Sequence changes in a two-helix minibinder against a bacterial DUF6602 domain-containing protein

Target, DUF6602 domain-containing protein (bacterial; possibly one domain of the full protein): MKFEEFDRYSENMLMAQYDISEIITHELMKGEIREDFLISTLESCSEPKPSFVKGTLSDGIKDAGQLDILLCRPHAHLRKLGTQCCVRKEDALCVIEVKGNCTGTDLKKASKKAIVIRDLQGQRAPLYGIVCYRVALELKTIMKRFGFSFDGENKTYFDNATIPNELEENWLSIKYPDLDFFVSLEDEKKLFLRKYEMQPGKFRFVRSVREPIIQELFSMIQSLWVTSNQGPAI
Binder, 75-residue starting design: GEEERERFERLLEEFRRRVREYSEEHTRLMRQYRRELERGGDEDADEIARKNQRLIDDALDEFAEVLRDIDRRLN

Modelled complex:
């Protein structure tokens, strides 16, 4: 499909933008620029343009500390603090942590932040996860940590939820159960993993097979944004 | 201190403006591309894709030049 080609241009451009950001030696500026590149790319996925801000989430009593990118509902009440925004938990659809080169330490920190966000008061919560340009872990290590096993005969990954009851339950082995998604844009390690609740309190991560992988991220953002434009269905 | 923070924010906003300009043009080309595909205009869609590639190449060159200038100003 020719639409796939345009999304491939967007993914390639995003990675090229990451590469040229290495020109900046100032780490804070470099990080801000990489977030801006991702925002610019994601804003193009829908009309009307999705509302992205930087800042934090609050429930009116406490906040989640610094977050990278927040997708907000239409007409969200934003309190600006300079170039940052304080957003009510119920007004956020998605929170994306952006990593240039994601490490195991980054995954641990994100998992703790996910708990902080969950503990804010509110009747609804945004999806919370990571988009990284590169990842400092081997693909097999990442997959194992998200509950997948490797089938050496077929050279494929599978989760234990598709195996007969002879194996331990997948969700008990997941190292980052509080993340809602993980996305890697790095060649040879491209991944889109999203949490799916199988039963109350039991979940697994589902791996996307779409190419280019950026299409899955567009689809997730579009789905959240379009659903929010239909007003509260609750 | 305060002067450094103001310079940092000013340079970042200058760069953000350049990124927004690229994004707006890229979005415009994407809409045109979708319209031509829906109309069965494959040759016209291919021309728009070539325009988008030129836009990308030019934007990357411009971003690199701006980033080099920003990096010099910060150091």

The binding site on the target is built mostly from helices, with loop residues at its edges. Its greasy part includes Phe3, Phe6, Met13, Ile20, Ile23, Ile24, Met29, Ile33 and Phe37. Around these lie acidic residues (Glu5, Glu32, Asp36, Glu43, Glu47), a basic residue near the start of the chain (Lys2), and polar residues such as Thr25 and Ser40. The binder is a pair of helices joined by a short loop around Gly40. In the starting design, helix 1 places Phe8, Leu12, Phe15 and Val19 against target residues between His26 and Phe37, while its Arg16 and Arg31 form salt bridges with target acids. Helix 2 contributes Leu60, Phe63, Leu67, Ile70 and Leu74, which cover target residues from Met13 to Met29, and Phe37. All structures and outcomes here are computed, not measured: the effect of each change is inferred from how a structure prediction model rates the interface. Each variant is compared with the working design, meaning the best design up to that point.

The first variant is p.Asp42Gly, at the start of helix 2. In the starting design, Asp42 forms a salt bridge with the target's Lys2, as does the binder's Asp46. The variant performs on par with the starting design in silico, which remains the working design. Gly42 has no steady contact with the target. The loss of one negative charge may matter little because Asp46 also offers one to Lys2.

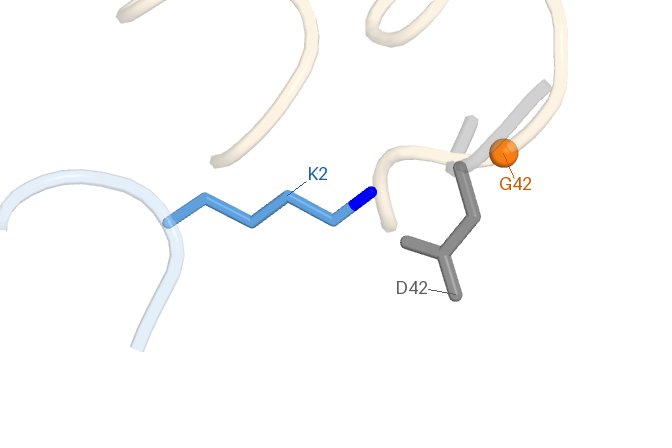
Close-up of p.Asp42Gly beside the target's Lys2, with the old side chain in gray, the new one in orange and the target residue in blue. Only one of the repeated predictions is pictured each time, with dashes for its possible hydrogen bonds; the text goes by what most predictions agree on, which may be fewer bonds.

The variant p.Ser23Asn changes a polar residue in the middle of helix 1. Ser23 makes a hydrogen bond to the target's Ser40. The variant outperforms the starting design in silico by a plain margin and becomes the working design. Asn23 keeps the hydrogen bond to Ser40 and also rests against that residue. A likely reason is that the longer side chain stays polar, as this spot requires, while covering more of the target. Elsewhere, Phe8 and Leu12 of the binder lose some contacts and Leu67 gains one with Ile33, so the contact list is not uniformly richer.

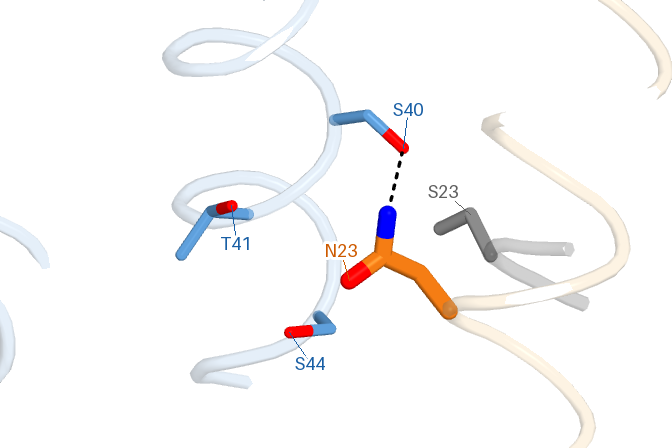
Close-up of p.Ser23Asn with the target's Ser40, Thr41 and Ser44.

With Asn23 in place, the variant p.Asp71Glu lengthens an acidic side chain near the end of helix 2. Asp71 lies against the target's Ile23 and Ile24 and hydrogen-bonds to Thr25, both to its backbone and to its side chain. The variant underperforms the working design in silico by a large margin and is not kept. Glu71 still makes both hydrogen bonds to Thr25, and the charge is unchanged, but contact with Ile23 is lost and Asn23 no longer hydrogen-bonds to Ser40. The extra length may fit poorly here, though the contacts alone do not account for so large a drop.

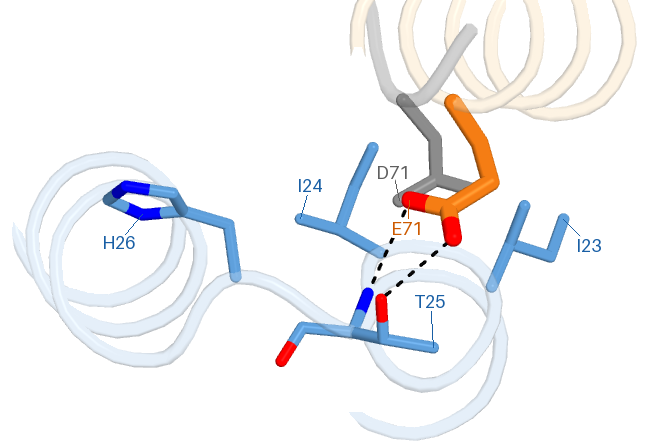
Close-up of p.Asp71Glu with the target's Ile23, Ile24, Thr25 and His26.

The variant p.Leu37Ile exchanges one aliphatic side chain for another of the same size near the end of helix 1. Leu37 sits against the target's Lys2 and Phe3. The variant performs level with the working design in silico, which stands unchanged. Ile37 shows no steady contact with the target, so the contacts would have suggested a loss that the ranking does not show. The two side chains are equally hydrophobic, which may be why the exchange is tolerated.

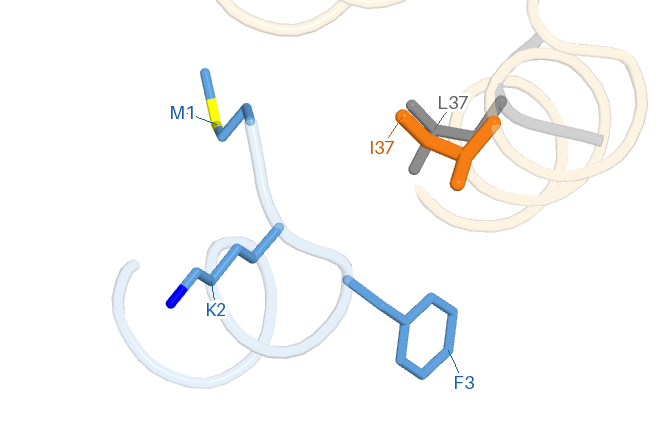
Close-up of p.Leu37Ile with the target's Met1, Lys2 and Phe3.

The variant p.Asn52Gly removes a whole side chain from helix 2. Asn52 rests against the target's Phe6. The variant underperforms the working design in silico by a large margin and is set aside. Gly52 touches nothing steadily on the target. Besides losing the contact with Phe6, glycine makes a helix more flexible, and either effect could contribute.

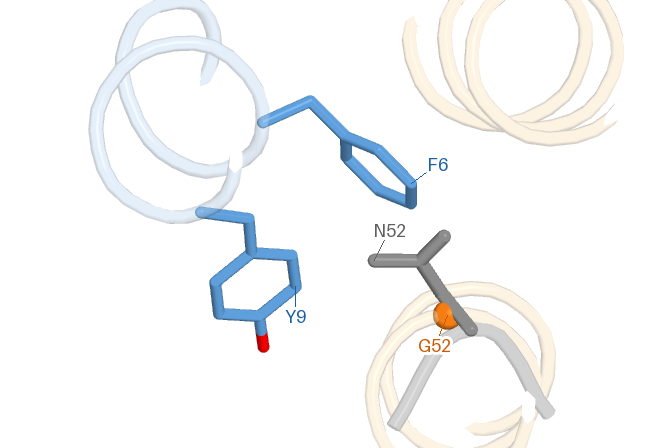
Close-up of p.Asn52Gly with the target's Phe6 and Tyr9.

The variant p.Ile70Phe puts an aromatic ring in place of a smaller aliphatic side chain in the second half of helix 2. Ile70 packs against the target's Ile24. In silico, the variant falls far short of the working design, which is retained. Phe70 contacts Met29 instead of Ile24, and the binder's Phe63 loses its contact with the target's Phe37, even as Phe8 and Leu12 pick up contacts. Phenylalanine is just as greasy as isoleucine, so the likelier problem is its bulk.

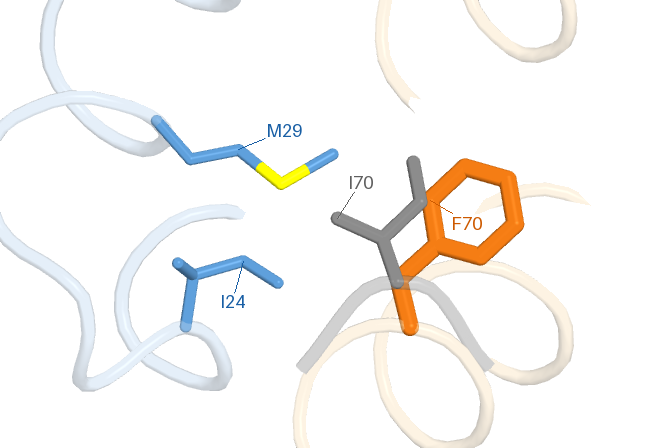
Close-up of p.Ile70Phe with the target's Ile24 and Met29.

The variant p.Ile48Pro introduces proline into the first half of helix 2. Ile48 is only loosely in touch with the target's Phe6. The variant underperforms the working design in silico by a large margin and is not carried forward. Pro48 has no steady contact with the target, but there was little contact to lose. The more plausible cause lies within the binder, since proline disrupts the hydrogen bonding that holds a helix together.

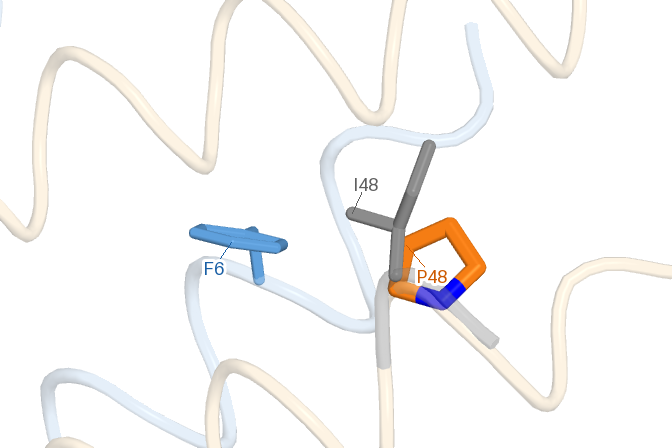
Close-up of p.Ile48Pro with the target's Phe6.

The variant p.Arg20Tyr replaces a positively charged residue in helix 1 with a neutral aromatic one. Arg20 lies near the target's Ser40 and Glu43 without firm contact with either. The variant underperforms the working design in silico by a plain margin, so Arg20 stays. Tyr20 is instead loosely placed near Lys49. The change removes a positive charge from the neighborhood of an acidic target residue, which may explain part of the loss.

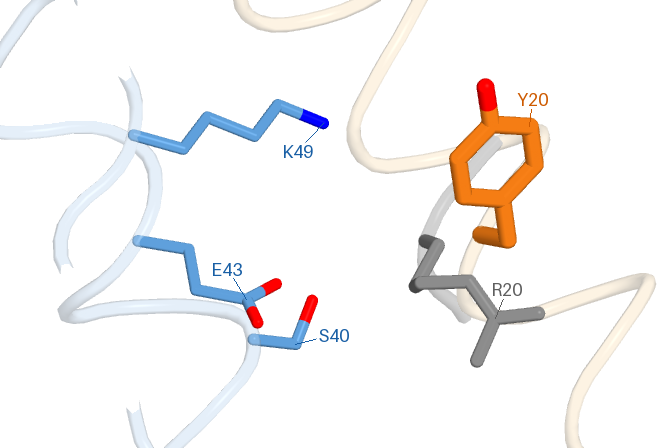
Close-up of p.Arg20Tyr with the target's Ser40, Glu43 and Lys49.

The variant p.Leu74Asn makes a greasy position polar, next to the binder's C-terminus. Leu74 packs against the target's His26 and Met29. The variant is far behind the working design in silico and is dropped. Asn74 keeps its contact with His26 but loses Met29, and Phe63 and Leu67 of the binder each lose a target contact as well. A polar side chain is probably a poor partner for the hydrophobic Met29.

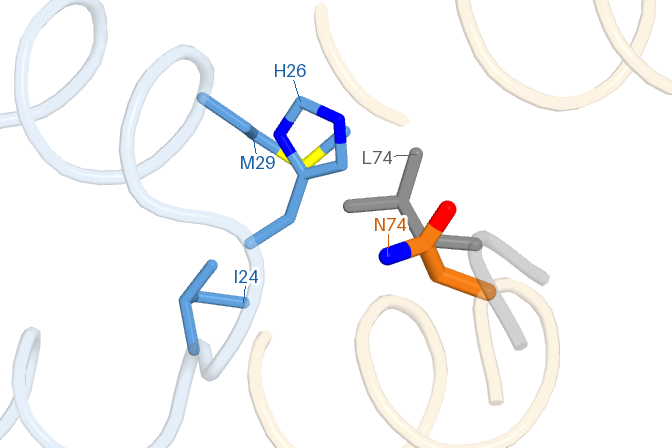
Close-up of p.Leu74Asn with the target's Ile24, His26 and Met29.

The variant p.Gly40Ala adds a single methyl group in the loop between the helices. Gly40 has no steady contact with the target. The variant outperforms the working design in silico by a large margin and replaces it, so the working design now carries both Asn23 and Ala40. The predicted pose shifts: the backbone of Ala40 hydrogen-bonds to the target's Lys2, and Phe15 moves from Phe37 toward Ile24 and Met29. Because alanine is less flexible than glycine, the change may steady the loop, although the shift in pose makes it hard to trace the gain to any one contact.

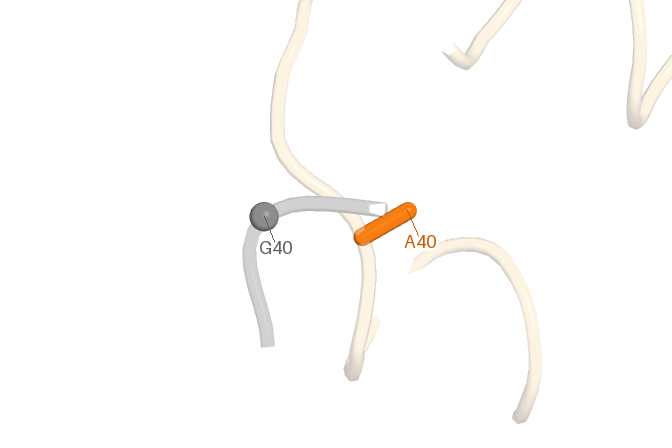
Close-up of p.Gly40Ala, with the old binder laid onto the new pose and no target residue close enough to be drawn.

In this new pose, the variant p.Phe15Leu trades an aromatic side chain for a smaller aliphatic one in helix 1. Phe15 packs against the target's Ile24, Met29 and Ile33. The variant ranks about equal to the working design in silico, and Phe15 is kept. Leu15 touches the same three residues, while contacts elsewhere are both gained and lost. This part of the target is lined with aliphatic side chains and methionine, so a greasy residue without a ring appears to serve as well.

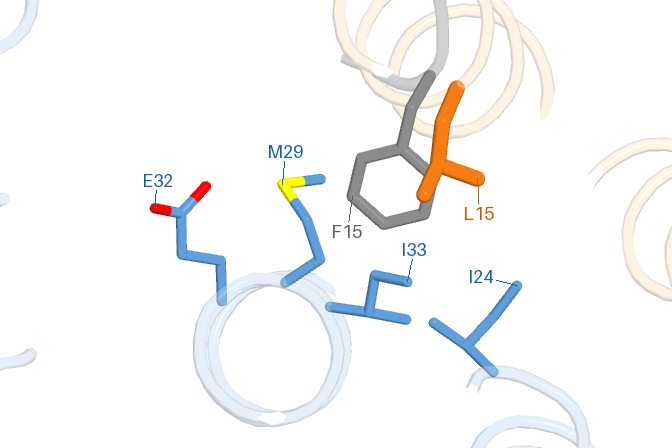
Close-up of p.Phe15Leu with the target's Ile24, Met29, Glu32 and Ile33.

The variant p.Asp42Glu returns to the start of helix 2, this time keeping the negative charge and lengthening the side chain. In the present pose Asp42 is only loosely near the target's Met1 and Lys2. The variant matches the working design in silico, and Asp42 remains. Glu42 rests against Lys2, a contact that brings no predicted benefit. Together with the earlier glycine variant, this suggests that the position has little influence.

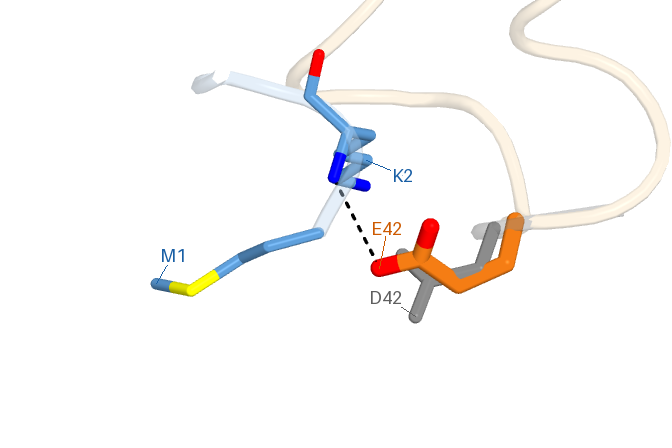
Close-up of p.Asp42Glu with the target's Met1 and Lys2.

The variant p.Arg68Glu reverses the charge of a residue in the second half of helix 2. Arg68 lies against the target's Ile23. The variant shows no clear difference from the working design in silico, which is unchanged. Glu68 also lies against Ile23, though the binder's Leu67 loses its contact with Ile33. Since Ile23 is uncharged, the sign of the charge facing it may matter little.

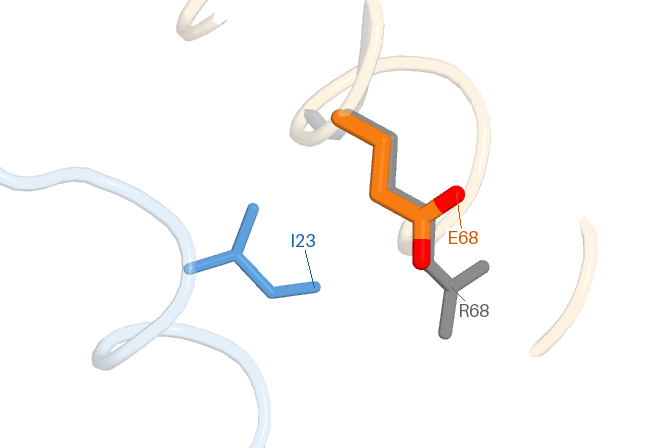
Close-up of p.Arg68Glu with the target's Ile23.

The variant p.Asn75His alters the last residue of the binder. Asn75 is no more than loosely near the target's Thr25. The variant performs on par with the working design in silico, and Asn75 is retained. His75 is just as loosely placed near Thr25. With so little contact before or after, a neutral result is unsurprising.

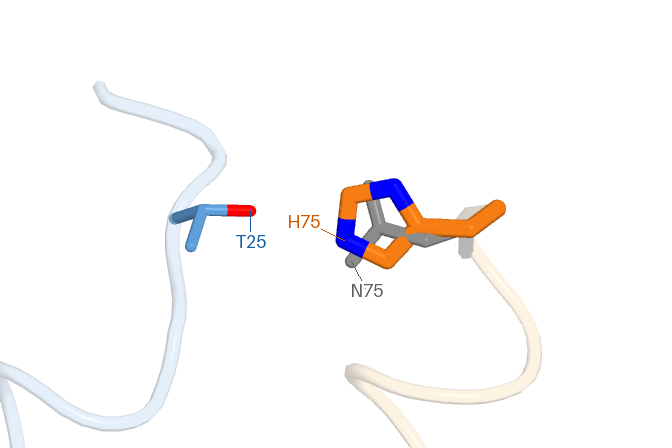
Close-up of p.Asn75His with the target's Thr25.

The variant p.Ile56Ala trims a greasy side chain in the middle of helix 2. Ile56 packs against the target's Tyr9 and Met13. The variant keeps pace with the working design in silico, and Ile56 stays in place. Ala56 still touches Tyr9 but no longer reaches Met13, and Met30 of the binder loses its contact with Ser10. The lost contacts do not register in the ranking; other binder residues that touch Met13, such as Leu60, may make up for them.

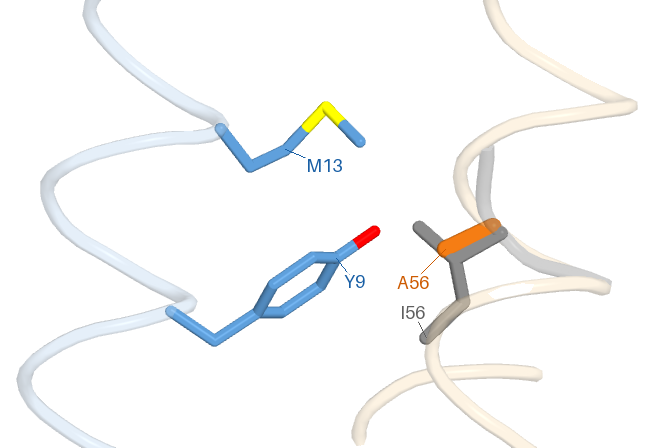
Close-up of p.Ile56Ala with the target's Tyr9 and Met13.

The variant p.Leu37Ala revisits the end of helix 1, now with a much smaller side chain. Leu37 packs against the target's Phe3 and Phe6, and its backbone hydrogen-bonds to Lys2. The variant underperforms the working design in silico by a large margin and is rejected. Ala37 has no steady contact with the target. The backbone hydrogen bond from Ala40 to Lys2 disappears too, as do the contacts of Thr27 with Glu43 and of Arg34 with Phe3. Isoleucine was tolerated at this position, albeit before Ala40 was present, so the likely fault is alanine's small size.

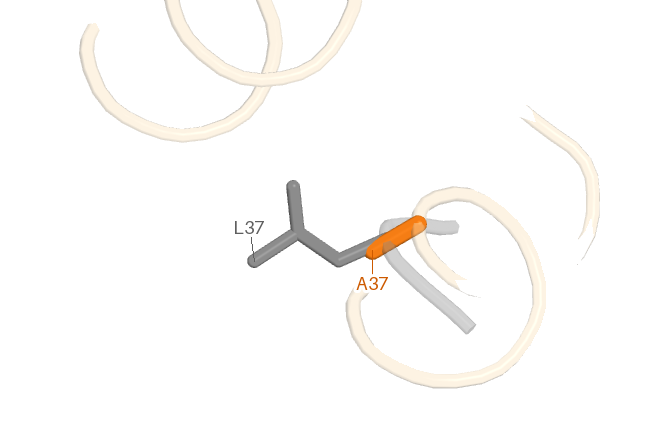
Close-up of p.Leu37Ala, with the old binder laid onto the new pose and no target residue close enough to be drawn.

The variant p.Ala49Leu enlarges a small side chain in the first half of helix 2. Ala49 is only loosely near the target's Glu5. The variant and the working design are about even in silico, and Ala49 is kept. Leu49 rests against Glu5, and the binder's Tyr33 gains contact with Tyr9, but Gln53 loses its hydrogen bond to Glu5. A greasy side chain has little to offer a charged one, which may be why the added contact brings no gain.

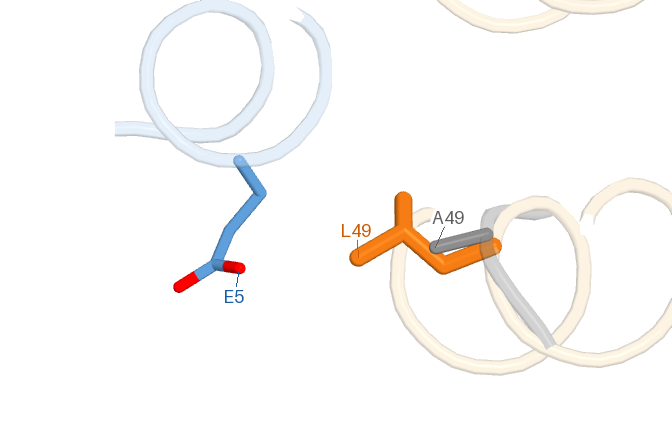
Close-up of p.Ala49Leu with the target's Glu5.

The variant p.Gln53His substitutes one polar side chain for another in helix 2. Gln53 hydrogen-bonds to the target's Glu5, lies against Tyr9, and hydrogen-bonds to Tyr9 through its backbone. The variant neither gains nor loses ground against the working design in silico, which remains as it was. His53 touches both Glu5 and Tyr9 and keeps the backbone hydrogen bond, but the hydrogen bond to Glu5 is gone. The contacts that remain may be enough to offset that loss.

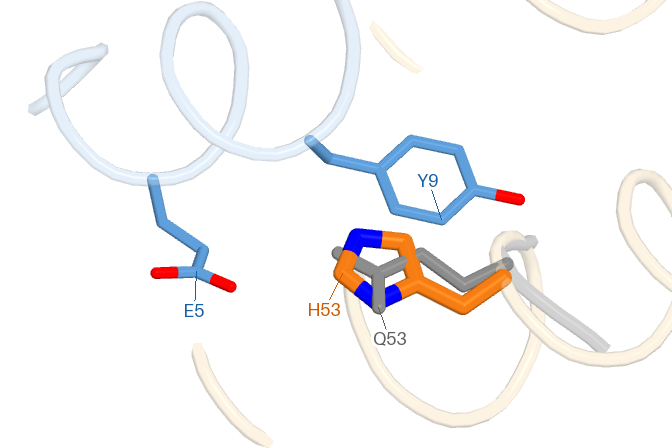
Close-up of p.Gln53His with the target's Glu5 and Tyr9.

The best design overall therefore differs from the starting one by two changes, p.Ser23Asn+p.Gly40Ala, and it outperforms the starting design in silico by a large margin.

Binder, final design: GEEERERFERLLEEFRRRVREYNEEHTRLMRQYRRELERAGDEDADEIARKNQRLIDDALDEFAEVLRDIDRRLN

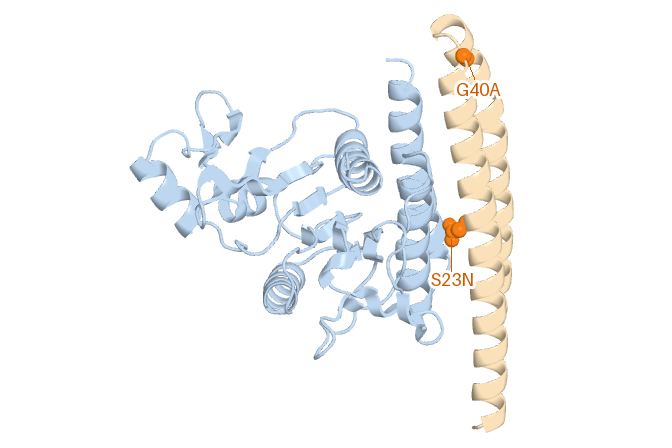
The whole final complex, with the target in pale blue, the binder in pale orange, and the side chains that differ from the starting design as orange spheres.

Taken together, the predictions favor a binder that covers the target's greasy surface with hydrophobic side chains of suitable size. At position 74 they favor leucine over polar asparagine, beside Met29. At position 70, against Ile24, they favor isoleucine over the bulkier phenylalanine. Position 37, near Phe3 and Phe6, accepts leucine or isoleucine but not alanine, while position 15, facing Ile24, Met29 and Ile33, accepts phenylalanine or leucine. Leu60, Phe63 and Leu67 also cover this surface in the final design, but no variant tests them.

Polar contacts at the rim call for closer matching. Asparagine is favored over serine at position 23, beside Ser40, and aspartate over the longer glutamate at position 71, beside Thr25. Arginine is favored over tyrosine at position 20, near Glu43. Arg16, with Glu32, and Arg31 and Arg35, with Glu47, pair opposite charges in the final design, which is sensible chemistry but untested here.

The binder's own backbone appears to matter as much as its contacts. Alanine is strongly favored over glycine at position 40 in the loop, whereas proline at 48 and glycine at 52 are best avoided in helix 2. Positions 42, 49, 53, 56, 68 and 75 tolerate the changes tried, so they offer room to adjust other properties. Most of these lessons rest on a single substitution in a single background, and only experiment can show whether any of these designs binds.